The target is a polyketide cyclase from Alphaproteobacteria, possibly a single domain of the full protein. Its binding site combines a helical stretch, bearing both acidic and nonpolar side chains, with neighbouring loops that expose aromatic residues.

Target sequence: MSKDTDLTLERTLNAPRDLVWRAWTTPEHLRKWWAPKPYETTEVEMDLRPGGKFRARMIGPDDFDTGDKGEGCFLEIVEGEKIVWTTALAGGWRPNAPDGEECGGLIFTAVLTFSDAGDGRTHYRVLAMHTTPEGAKAHADMGFHEGWGTCADQLGEVAATLKG

The starting design, an 80-residue minibinder: SELKEEIKERLSSIAEFFKRLYEAPLVSVEAEVEEEDGIFIVDVRVRINLDGKDYEREKRVRSNFAILFKKIMRVIKEAR

At the outset, the binder's first helix lies against target D141 and M142, while its second reaches target Y39 and F64. Every structure and binding verdict here comes from computation rather than experiment. Each design is built on and compared with the reference, the best design so far. Substitutions are always in the binder, and target residues are marked as such.

## Design 1: position 69

Problem: Is F69H predicted to help binding, hinder it, or neither?

Solution: It hinders. F69, in the second helix, rests against target M142, whereas the histidine variant yields no reliable bound structure. Histidine is smaller and more polar, and probably a poorer partner for the greasy methionine side chain. The starting design remains the reference.

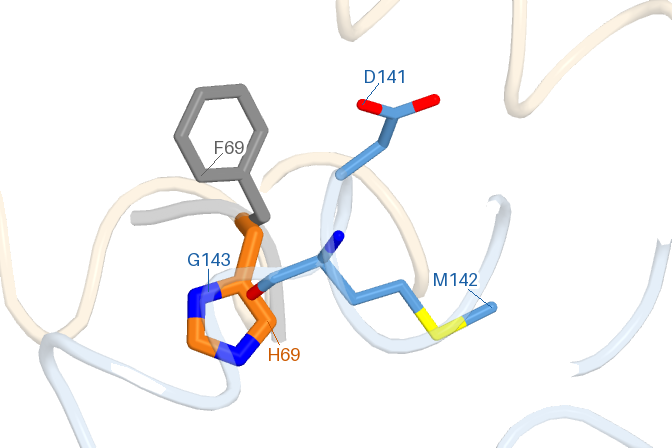
F69H near target D141, M142 and G143, with the old side chain gray, the new one orange and target residues blue. Here and below, any dashes link polar atoms that lie close in one sampled model; only those that persist from model to model count as bonds in the text.

## Design 2: position 67

Problem: In which direction does I67L push predicted binding?

Solution: It stays about where it was. In the second helix, leucine touches target P36 and Y39 just as isoleucine does, plausibly because the two match in size and hydrophobicity. Elsewhere, binder K77 picks up target G104, and binder K71 loses its hydrogen bond to target Y39. I67 is kept.

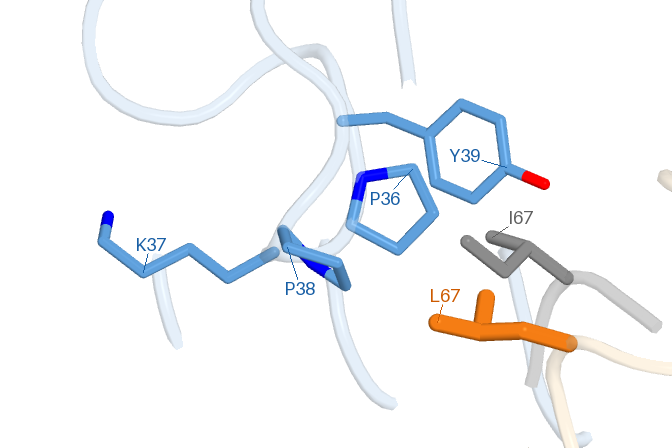
I67L beside target P36, K37, P38 and Y39.

## Design 3: positions 10 and 64

Problem: Is predicted binding better after R10Q and N64F, or not?

Solution: No, it is worse. In the reference, R10 of the first helix forms a salt bridge with target E146 and a hydrogen bond to the backbone of target A140. The binder's loop residue N64 bonds to the backbone of target K37. Glutamine lacks the charge and phenylalanine the polar group, so either could explain why the variant cannot be placed with confidence. Both are discarded.

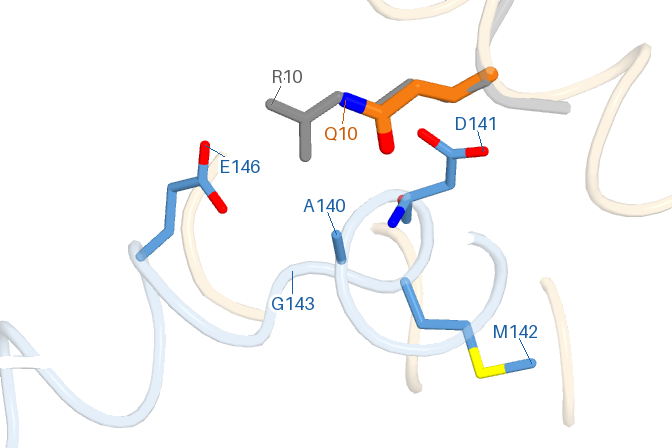
R10Q, with the variant laid onto the earlier design's pose, near target A140, D141, M142 and E146.

## Design 4: positions 70 and 71

Problem: Would the K70F, K71R variant be expected to bind more weakly than the reference, or more strongly?

Solution: More strongly, most likely. In the second helix, K70 touches only target F64, while F70 also reaches target Y39 and M58, a nonpolar cluster that should suit an aromatic ring. R71 preserves lysine's salt bridge to target D62 and its packing against target Y39, though not the hydrogen bond to that tyrosine or the contact with target F64. The gain cannot be divided between the substitutions, and both enter the reference.

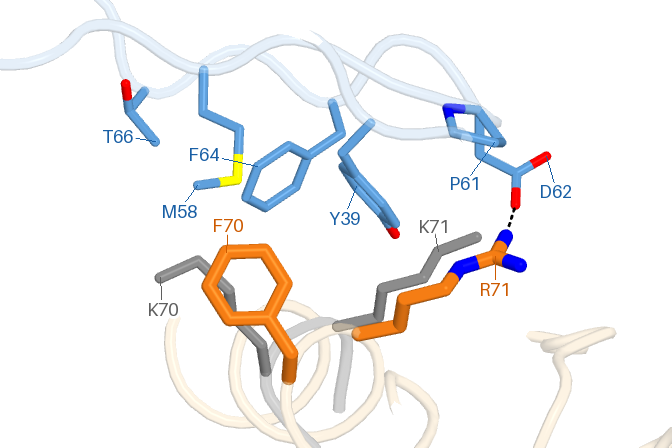
K70F and K71R among target Y39, M58, D62 and F64.

## Design 5: position 25

Problem: Is the effect of P25S on predicted affinity positive, negative, or null?

Solution: Positive. Neither residue at this first-strand position makes steady contact with the target. Yet binder R62, S63 and N64 gain hydrogen bonds to target D62, Y39 and K37, respectively. Some contacts go, including the salt bridge from binder R71. Removing proline's backbone constraint may let the binder settle differently, an indirect effect. S25 is carried forward.

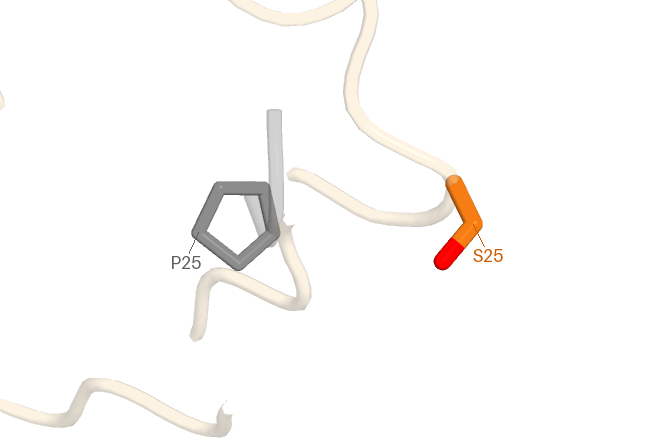
P25S, with the old binder laid onto the new pose and no target residue close enough to draw.

## Design 6: positions 73 and 74

Problem: What is the computed verdict on M73V with R74Y: a help, a hindrance, or neither?

Solution: A hindrance. Both second-helix positions keep their partners, target M142 for residue 73 and target F64 for residue 74. However, the hydrogen bonds from binder R62 and S63 disappear, as does the contact between binder F17 and target E134. The altered shapes may shift the binder, though neither substitution can be singled out. The reference stands.

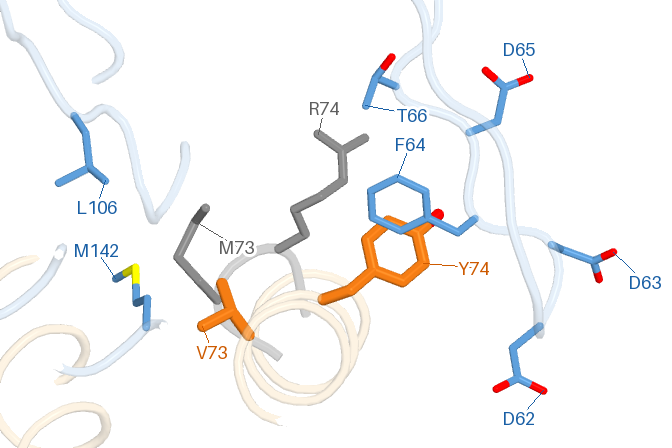
M73V and R74Y near target D62, F64, L106 and M142.

## Design 7: position 77

Problem: Which way does K77M move predicted binding?

Solution: Downward. K77, late in the second helix, only grazes target D99. Methionine finds target G104, but binder S63, A66 and R71 lose contacts with target Y39, P36 and P61, respectively. A positive charge may suit this acidic target loop better than a nonpolar chain. K77 stays.

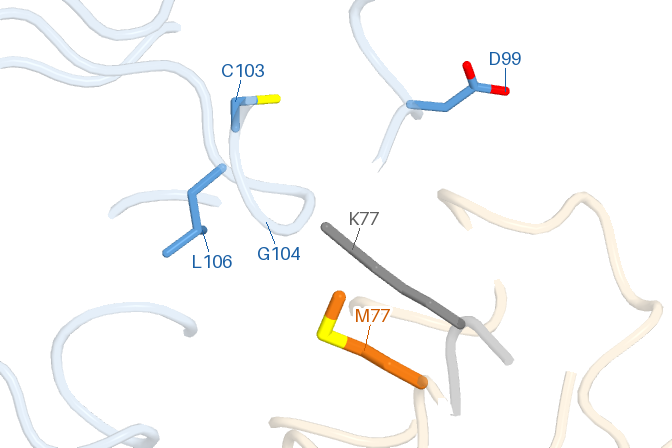
K77M near target D99, C103, G104 and L106.

## Design 8: positions 20 and 69

Problem: Do R20N and F69L together improve predicted binding, or not?

Solution: They make it far worse. In the first helix, R20 brushes target E134, and asparagine has no steady partner. L69 still meets target M142, so the contacts hardly explain so large a drop. Together with F69H, the result suggests that position 69 prefers a large nonpolar ring, but losing the charge of R20 may also matter. Neither is adopted.

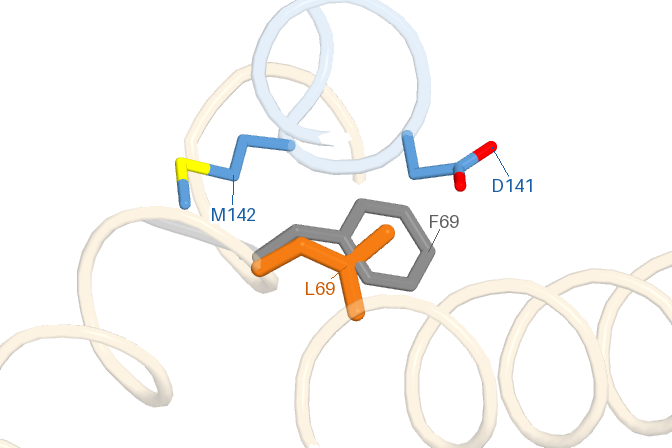
F69L beside target D141 and M142.

## Design 9: positions 21 and 64

Problem: Should the L21R, N64G variant bind more weakly or more strongly than the reference in the model?

Solution: More weakly, most likely. L21, in the first helix, is only just in reach of target G104, and arginine makes no lasting contact. Glycine gives up N64's hydrogen bond to target K37 and its packing against target P38, while nearby binder R62, S63 and A66 also lose contacts. A loosened binder loop is plausible, although L21R may share the blame. The reference is unchanged.

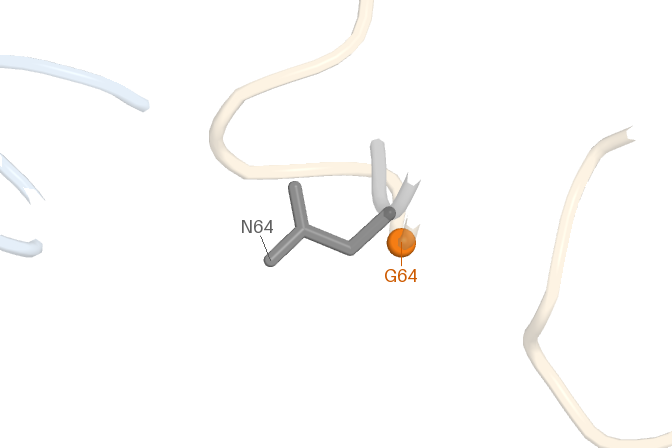
N64G, with the old binder laid onto the new pose and no target residue near enough to show.

## Design 10: position 3

Problem: Does L3E have a positive, negative, or null effect on computed affinity?

Solution: Strongly negative. L3, at the start of the first helix, has no steady target contact, yet with glutamate no dependable complex emerges. Interface contacts do not explain this; perhaps the charge disturbs the binder's own packing. L3 is retained.

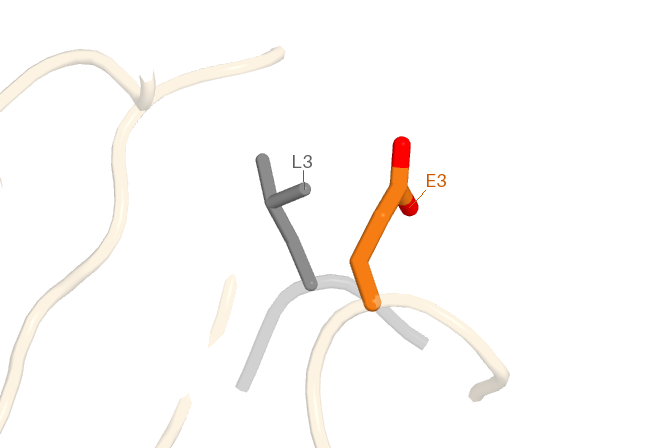
L3E, with no target residue close enough to draw.

## Design 11: positions 21 and 71

Problem: Are L21M and R71I predicted to be a help, a hindrance, or neither?

Solution: A major hindrance. Binder L21 has little contact, but R71 now packs against target Y39 and F64, and hydrogen-bonds to that tyrosine and the backbone of target P61. Isoleucine's side chain cannot form such bonds, which may be why the variant has no convincing bound arrangement. L21M is not tested alone, so it cannot be cleared. Both are dropped.

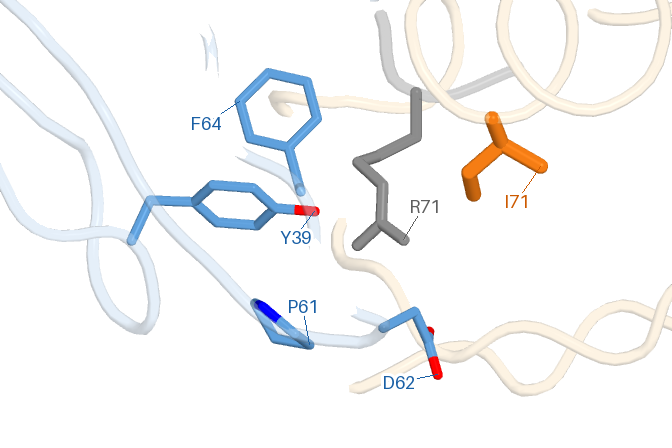
R71I among target Y39, P61, D62 and F64.

## Design 12: position 67

Problem: In which direction does I67M shift modelled binding?

Solution: Upward. Methionine keeps isoleucine's contacts with target P36 and Y39 and adds target M58, while binder R62 gains a salt bridge to target D62. The longer, flexible chain seems to reach nonpolar surface that both isoleucine and leucine miss. M67 joins the reference.

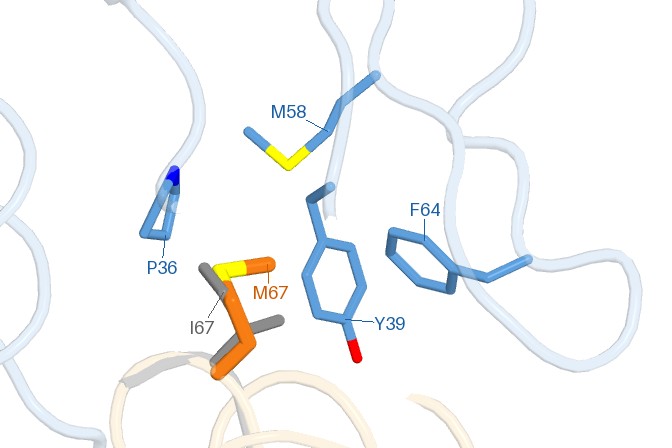
I67M among target P36, Y39, M58 and F64.

## Design 13: position 67

Problem: Is computed binding better after M67Q, or not?

Solution: No, it is worse. Glutamine still touches target P36 and Y39 but loses target M58, and binder K77 loses a hydrogen bond to the backbone of target G100. Since glutamine is about as long as methionine, this patch appears to reward hydrophobicity as well as reach. M67 stays.

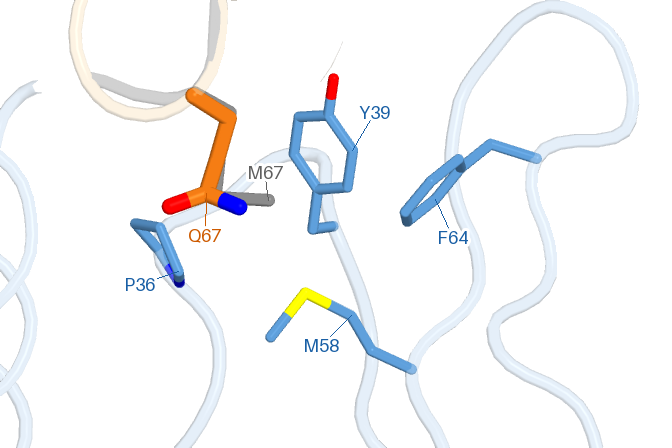
M67Q among target P36, Y39, M58 and F64.

## Design 14: position 14

Problem: Is the I14M variant expected to bind more weakly than the reference, or more strongly?

Solution: More weakly, most likely. I14, in the first helix, sits against target D141 and M142, and methionine holds only the latter. Next door, binder S13 loses its hydrogen bond to target K137. A compact, branched side chain probably fits this spot more snugly. I14 is kept.

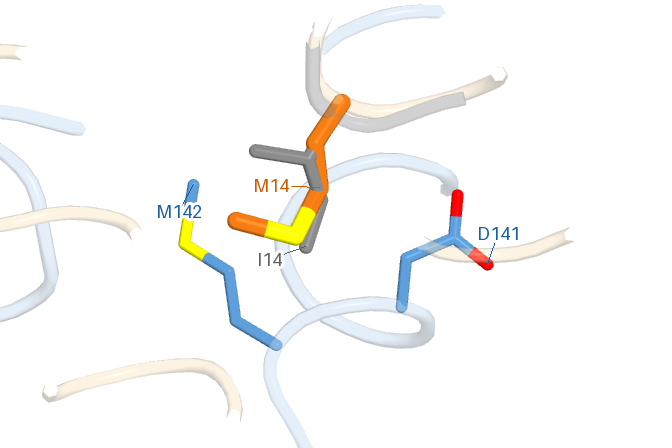
I14M beside target D141 and M142.

## Design 15: positions 17 and 66

Problem: Is the predicted effect of F17V and A66G on affinity positive, negative, or null?

Solution: Sharply negative. In the first helix, F17 spans target L106, E134 and A138, and valine no longer reaches the leucine. In the second, A66 nestles against target P36 and E146, whereas glycine merely skims the target's helical stretch. Both remove nonpolar bulk, and glycine can also destabilize a helix, so either may be responsible. The reference stands.

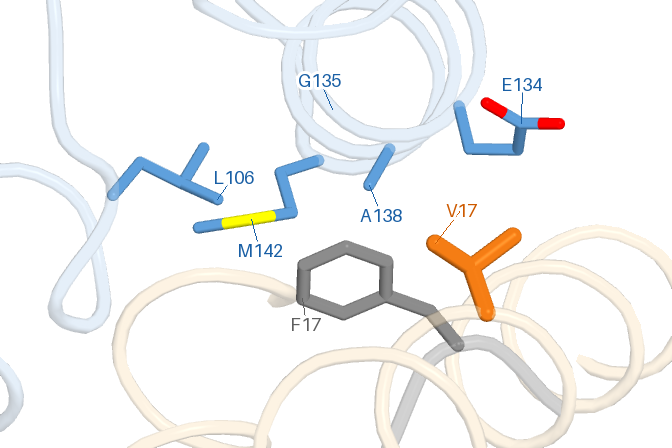
F17V near target L106, E134, A138 and M142.

## Design 16: position 63

Problem: By the predictions, does S63A help, hinder, or do neither?

Solution: It hinders greatly. S63, in the third strand, hydrogen-bonds to target Y39, which alanine scarcely touches. Binder N64 also loses target P38, and binder F17 trades target L106 for M142. Only a hydroxyl is removed, suggesting that its bond helps position the wider interface. S63 is retained.

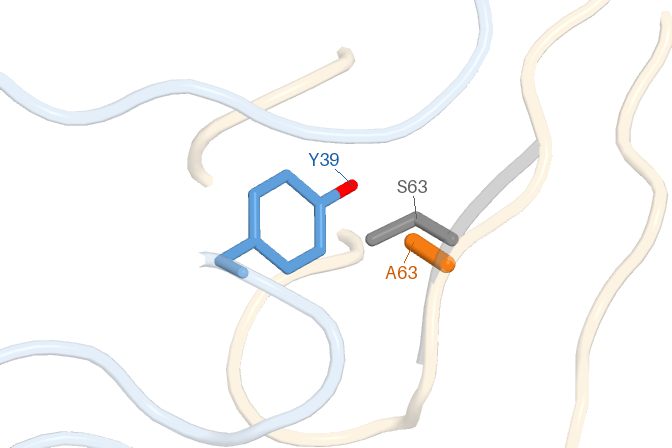
S63A beside target Y39.

## Design 17: position 70

Problem: Which way does F70Q push predicted binding?

Solution: Steeply downward. F70 now lies against target F64 and C103. Glutamine loses both and only brushes target M142, and the backbone hydrogen bond from binder R62 to target D62 goes too. This single substitution supports the idea that a nonpolar ring suits position 70. F70 stays.

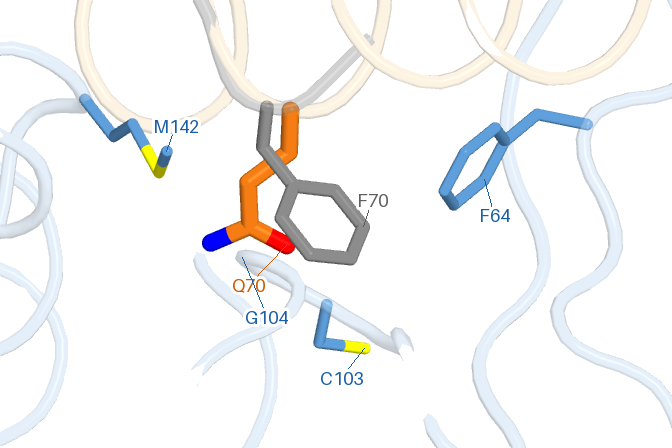
F70Q near target F64, C103, G104 and M142.

## What the target wants

The best design overall is design 12, which carries P25S, I67M, K70F and K71R. It is predicted to bind far better than the starting design, and its interface is modelled with confidence.

Final sequence: SELKEEIKERLSSIAEFFKRLYEASLVSVEAEVEEEDGIFIVDVRVRINLDGKDYEREKRVRSNFAMLFFRIMRVIKEAR

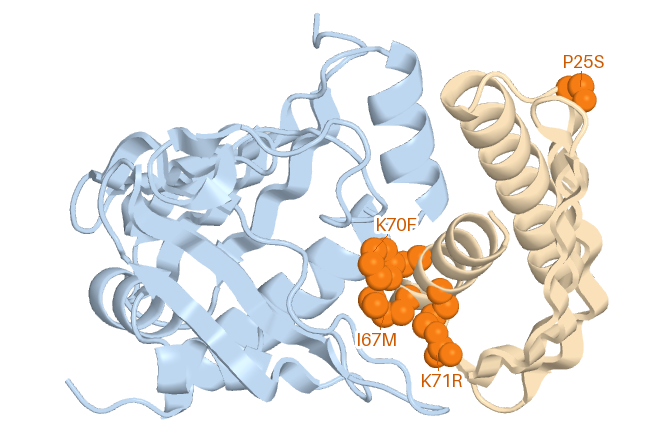
The whole final complex, with the target pale blue, the binder pale orange and side chains that differ from the start as orange spheres.

The predictions favor a nonpolar centre with well-placed polar partners around it. On the binder, that means branched I14 and aromatic F69 against target M142, long and hydrophobic M67 reaching target M58, and aromatic F70 against target F64. They also favor the hydroxyl of binder S63 at target Y39, and lysine at binder position 77 beside the target's acidic loop.

Other preferences are less certain because they rest on paired substitutions. These are binder R10 opposite target E146, N64 at the backbone of target K37, R71 bonding to target Y39 and P61, and the packing of binder F17, A66, M73 and R74.

The predictions argue against polar residues at binder positions 67, 69 and 70, and against removing the hydrogen-bonding groups that face target Y39. Even away from the interface, they favor serine over proline at binder position 25 and leucine over glutamate at position 3.